# Mutating a nanobody against an HTH araC/xylS-type domain-containing protein

Target, an HTH araC/xylS-type domain-containing protein from Bacteroidota: MLTIYNQTERISSNFKKLIFQNNFLESPSFFAKKLNISTSHLNDCVNSNTGKSVTYWLQNAMIVEAQRLLYYTDNDVKEIAYNLGFEDHSYFSRLFKKISNETPLSFRRKFRE

Starting nanobody (VHH), numbered sequentially along the chain: QVQLQESGGGLVQPGGSLRLSCAASGDISSIKSVGWYRQSPGKQRELVATILRDGRTFHVYSVKGRFTISRENAKNAWYLQMNSLKPEDTGVYYCHARRGIFDGSWGQGTQVTVSS

All structures and outcomes here come from computation, and no affinity was measured.

## Round 1: I101P

The I101P variant was predicted to perform better than the starting nanobody, and became the working design. In CDR3, isoleucine had rested against target M62, G85 and F86. Proline gave up M62 but kept G85 and F86, while framework W106 picked up target E26. Proline restricts the backbone, so it may have steadied the loop.

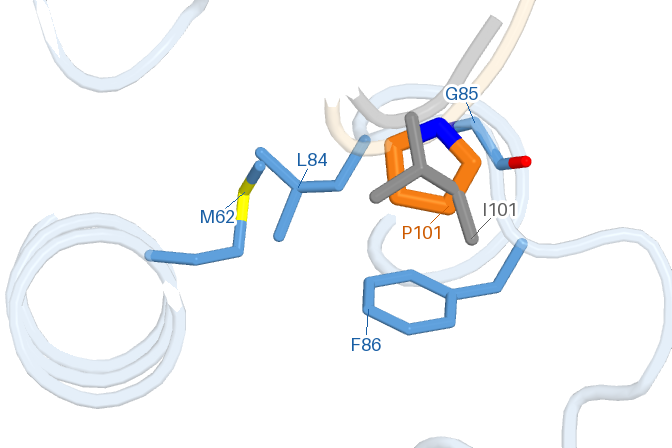
I101P beside target M62, L84, G85 and F86, with the old side chain gray, the new one orange and the target blue. The close-ups each come from a single predicted structure, whose polar contacts are dashed; the text goes by what most predictions agree on, which may be fewer bonds.

## Round 2: L52Q

For L52Q, the computed result was a large loss in binding relative to the working design. This CDR2 leucine had lain against target Y82 and N83, and the glutamine variant could not be placed reliably. A polar amide may have covered the tyrosine less well in this setting.

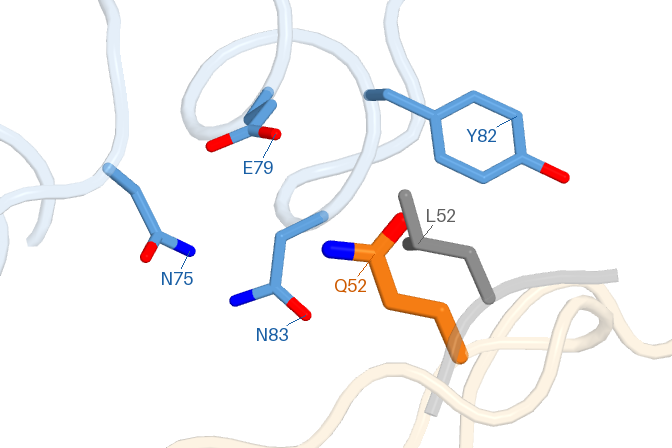
L52Q with target N75, E79, Y82 and N83.

## Round 3: R56G/F102S

R56G/F102S severely impaired predicted binding, leaving no trustworthy model of the complex. R56 in CDR2 had formed a salt bridge with target E79, and F102 in CDR3 had sat against the target's helical L58, Q59 and M62. Losing either the charge or the ring could have been responsible.

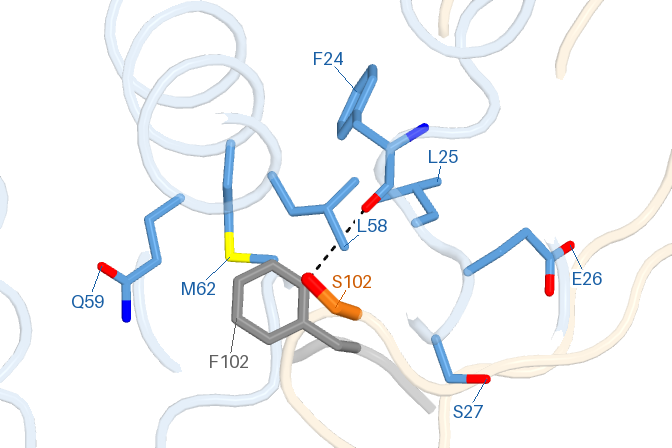
F102S with target F24 through S27, L58, Q59 and M62.

## Round 4: L52Q/R53K/F58L

The CDR2 variant L52Q/R53K/F58L was predicted to outperform the working design, and replaced it. Binder F58 had touched target N75, E79 and N83. Leucine traded E79 for L69 and T73, and neighboring binder T57 gained a backbone hydrogen bond to N75. Q52 kept N83 but lost Y82, and position 53 had no lasting contact either way.

A smaller hydrophobe may have let CDR2 settle differently, though the three mutations share the credit. L52Q, so costly alone, evidently depended on its surroundings.

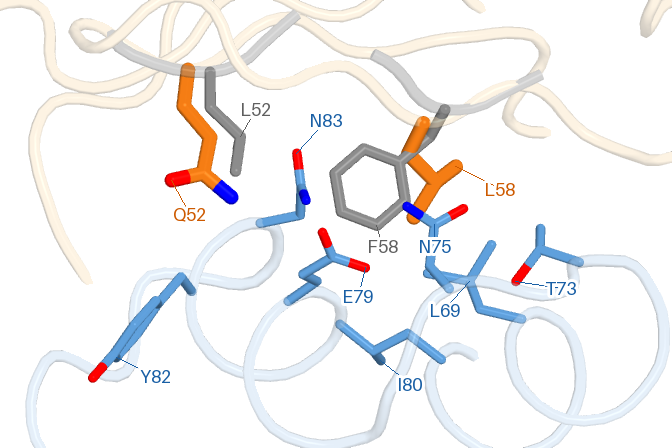
F58L and L52Q with target L69, T73, N75, E79, Y82 and N83.

## Round 5: V34M

Modelled binding for V34M was at parity with the working design, which was kept. Neither side chain at this CDR1 position engaged the target consistently. Contacts shifted elsewhere, with binder Q52 reaching target Y82 and binder L58 leaving target N83, to no net effect.

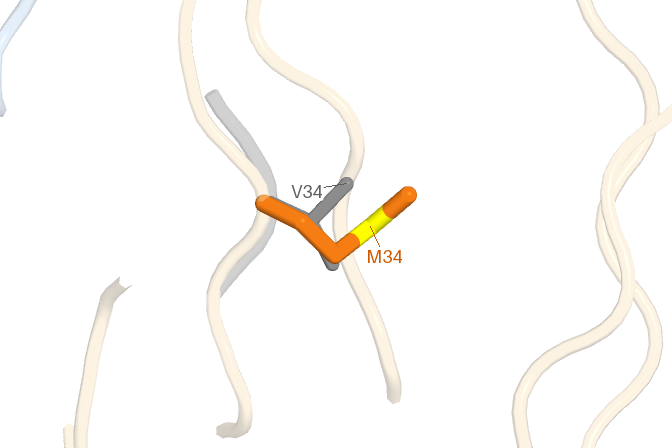
V34M, with no target residue close enough to be drawn.

## Round 6: R56K

R56K had no net effect on predicted binding and was not adopted. By now the CDR2 arginine only grazed target E79 and Y82, and lysine grazed E79. Keeping the positive charge at such a marginal contact would be expected to change little.

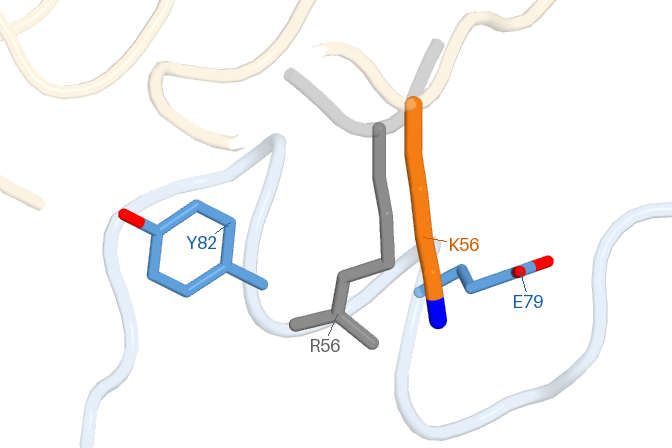
R56K with target E79 and Y82.

## Round 7: L58V

The L58V variant was predicted to perform worse than the working design. Valine held target T73 and N75 but lost L69 and N83, and binder W106 lost a hydrogen bond to target E26. The shorter side chain, branched close to the backbone, probably could not span the patch that leucine covered.

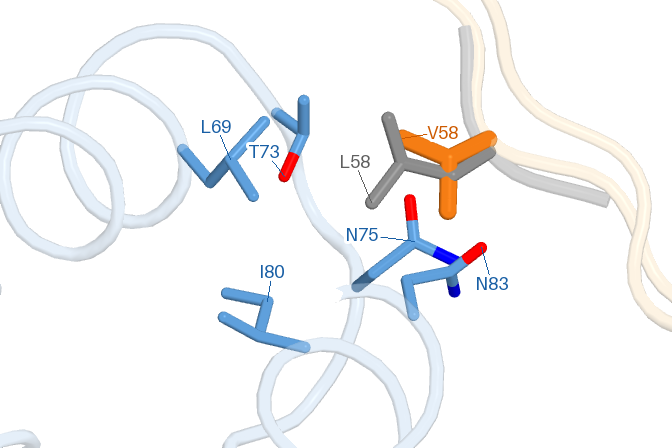
L58V with target L69, T73, N75, I80 and N83.

## Round 8: S33V/G100S

For S33V/G100S, the computed result was a gain in binding, making this the working design. In CDR1, serine had only brushed target N83, whereas valine sat firmly against it. In CDR3, glycine had made no consistent contact, and serine just reached target G85. Either the closer fit at N83 or a less flexible CDR3 could have helped.

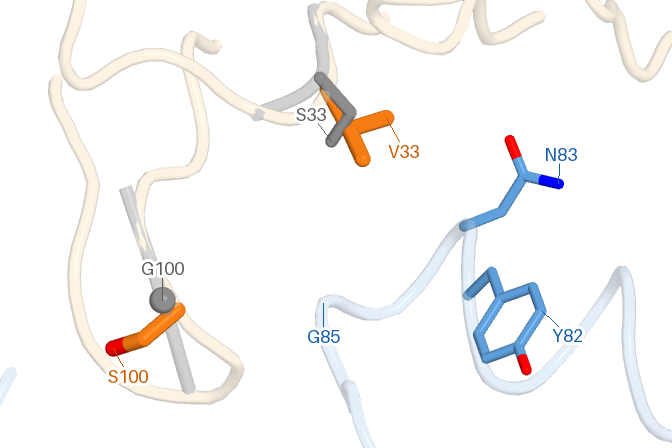
S33V and G100S with target Y82, N83 and G85.

## Round 9: L58V/F102H

L58V/F102H sharply impaired predicted binding, and no dependable binding mode emerged. Binder F102 had made a backbone hydrogen bond with target S27 while its ring lay against target L58, Q59 and M62. L58V alone had cost less in round 7, suggesting that the smaller, more polar histidine added to the damage.

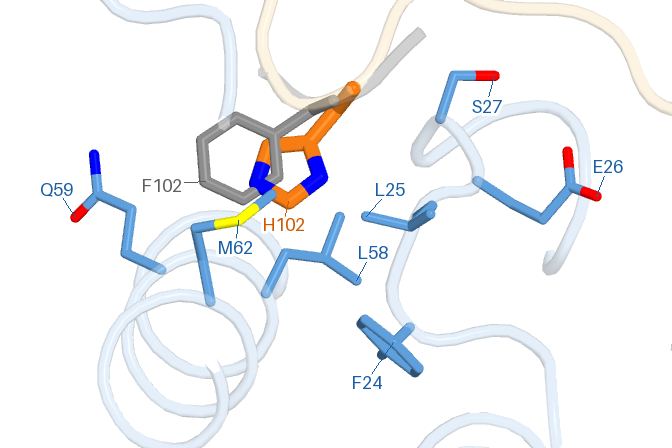
F102H with target F24 through S27, L58, Q59 and M62.

## Round 10: T50L

The T50L variant was predicted to fall short of the working design. The CDR2 threonine had hydrogen-bonded to target N83, which leucine could touch but not bond with. Binder G104 gained a backbone hydrogen bond to target L25, but that apparently did not make up for the missing hydroxyl.

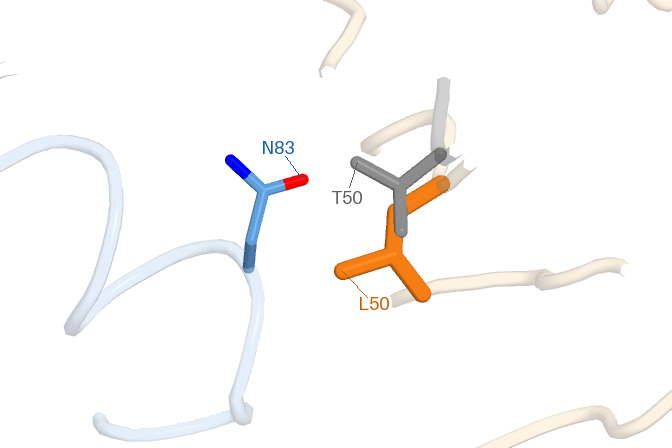
T50L with target N83.

## Round 11: L58P/F102L

For L58P/F102L, the computed result was a large loss in binding, with no reliable placement on the target. Proline replaced the leucine spanning target L69, T73, N75 and N83, and may have distorted the CDR2 backbone. Leucine at 102 stayed hydrophobic but lacked the flat ring that had met target M62. Their effects could not be separated.

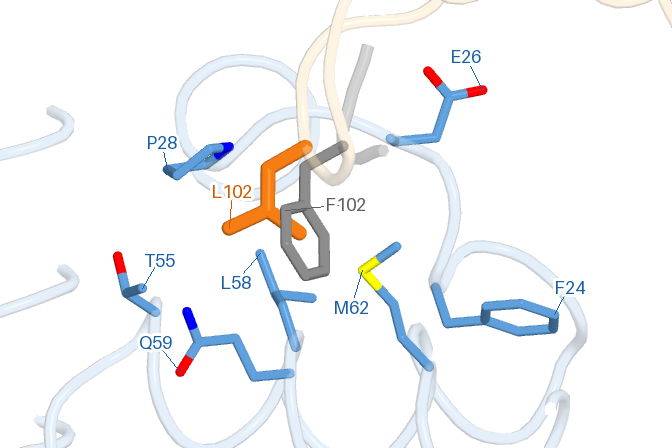
F102L with target F24, E26, P28, T55, L58, Q59 and M62.

## Round 12: T57G/F102G

T57G/F102G greatly impaired predicted binding, and the complex could not be modelled with confidence. Binder T57 had bonded to target N75 through its backbone, as glycine in principle still could. Removing the F102 ring was therefore a plausible cause, although glycine could also have loosened either loop.

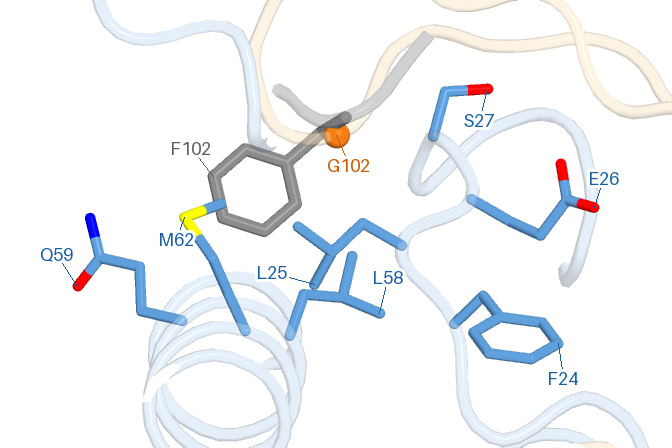
F102G with target F24 through S27, L58, Q59 and M62.

## Round 13: L58I/D103S

The L58I/D103S variant was predicted to perform worse than the working design. Isoleucine kept target T73, N75 and N83 but exchanged L69 for I80, and the bond from binder T57 to N75 disappeared. In CDR3, D103S removed a negative charge near target E26 without adding a lasting contact. Since that should have eased repulsion, isoleucine was the likelier culprit, echoing valine's loss of L69.

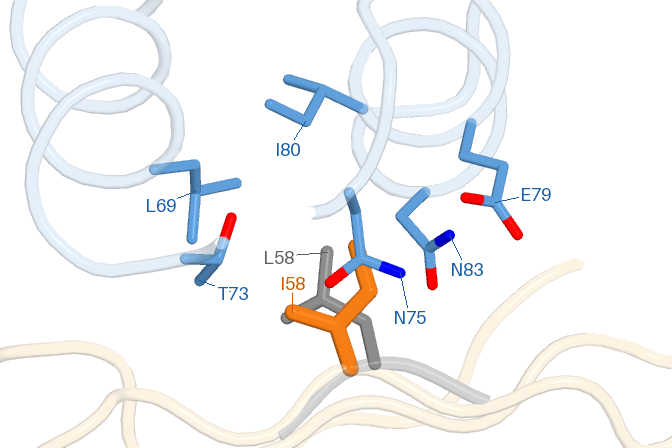
L58I with target L69, T73, N75, E79, I80 and N83.

## Round 14: R98S/G104S

For the CDR3 pair R98S/G104S, the computed result was a large loss in binding. Arginine had lain along target L84 and hydrogen-bonded to its backbone, whereas serine merely skimmed G85. S104 gained a hydrogen bond to the backbone of target L25, where glycine had hardly made contact, but binder L58 lost target L69 and N83. The missing arginine was a likely cause, though neither mutation was tried alone.

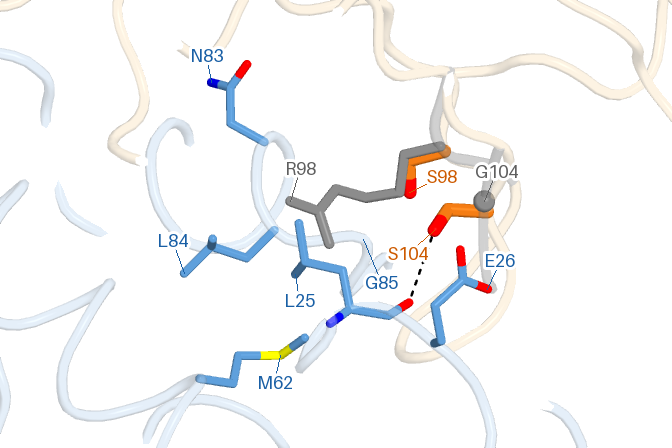
R98S and G104S with target L25, E26, M62, N83, L84 and G85.

## Round 15: F102Y

F102Y left predicted binding about unchanged and was not adopted. Tyrosine preserved the backbone hydrogen bond with target S27 and the contacts with target L58, Q59 and M62. The shared six-membered ring seemed to be what counted, with the hydroxyl adding no evident benefit.

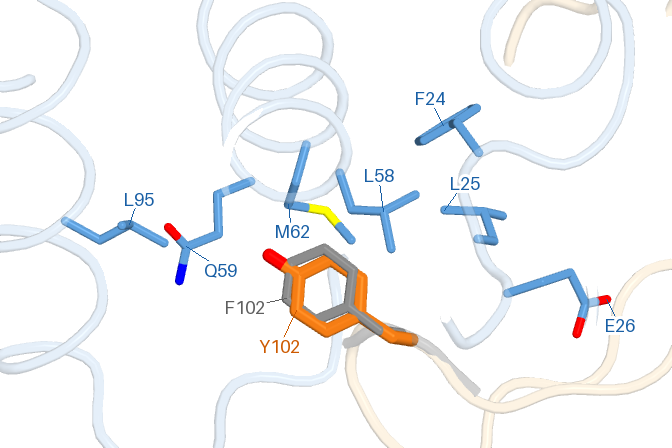
F102Y with target F24, L25, E26, L58, Q59, M62 and L95.

## Round 16: Q52L/H96Q/S100A

The Q52L/H96Q/S100A variant was predicted to perform on par with the working design, which stayed in place. Leucine at 52 regained target Y82 alongside N83. In CDR3, H96 had rested against target L25, while glutamine only brushed L25 and E26. A100, like serine, skimmed target G85. Small gains and losses may have cancelled.

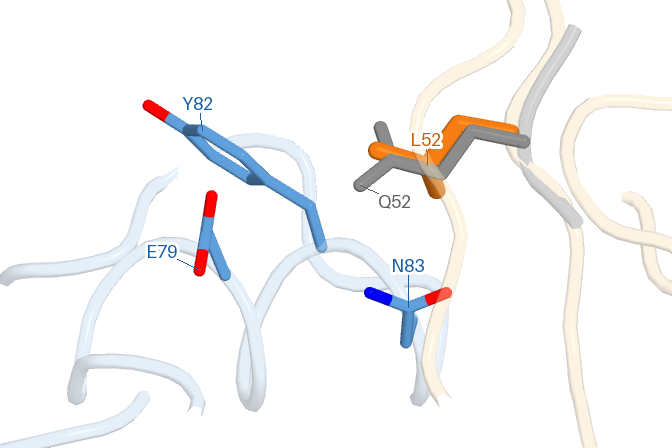
Q52L with target E79, Y82 and N83.

## Round 17: K32R

Modelled binding for K32R was level with the working design, so lysine stayed. In CDR1 it had formed a salt bridge with target E87, whereas arginine hydrogen-bonded to the backbone of target G85. One polar contact apparently stood in for the other.

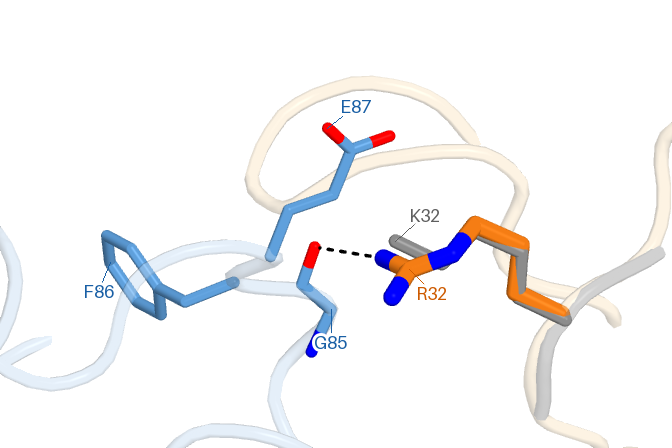
K32R with target G85, F86 and E87.

## The final design

The best design was that of round 8, carrying S33V/L52Q/R53K/F58L/G100S/I101P. Its predicted binding was far better than the start's, with moderate confidence in the modelled interface.

Final sequence: QVQLQESGGGLVQPGGSLRLSCAASGDISSIKVVGWYRQSPGKQRELVATIQKDGRTLHVYSVKGRFTISRENAKNAWYLQMNSLKPEDTGVYYCHARRSPFDGSWGQGTQVTVSS

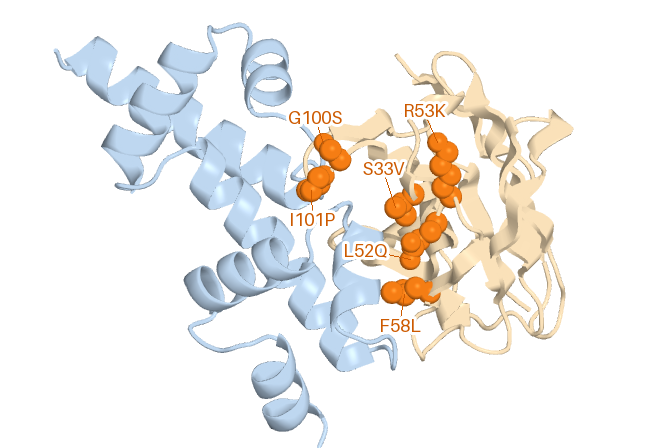
The final complex, with the target pale blue, the binder pale orange and side chains that differ from the start as orange spheres.

## What this target wants

In CDR3, the predictions favored phenylalanine or tyrosine at 102 against target L58, Q59 and M62, and proline at 101 beside target G85 and F86. They also supported keeping an arginine at 98 to reach the backbone of target L84. Variants with any other residue tried at 98 or 102 fared far worse, although each carried a second mutation.

In CDR2, the predictions favored leucine at 58, reaching target L69, and a hydrogen-bonding threonine at 50 facing target N83. Binder V33 and Q52 also met N83, but both arrived with other mutations. The substitutions to avoid were leucine at 50, valine and probably isoleucine or proline at 58, and glutamine at 52 without its accompanying CDR2 changes. Positions 32, 34 and 56 tolerated conservative swaps.

Framework residues also carried the modelled interface, notably Y37 and W106 against target L25, and Y61 against target Y72, T73, D74 and R112. These were never mutated, so their preferences remained untested.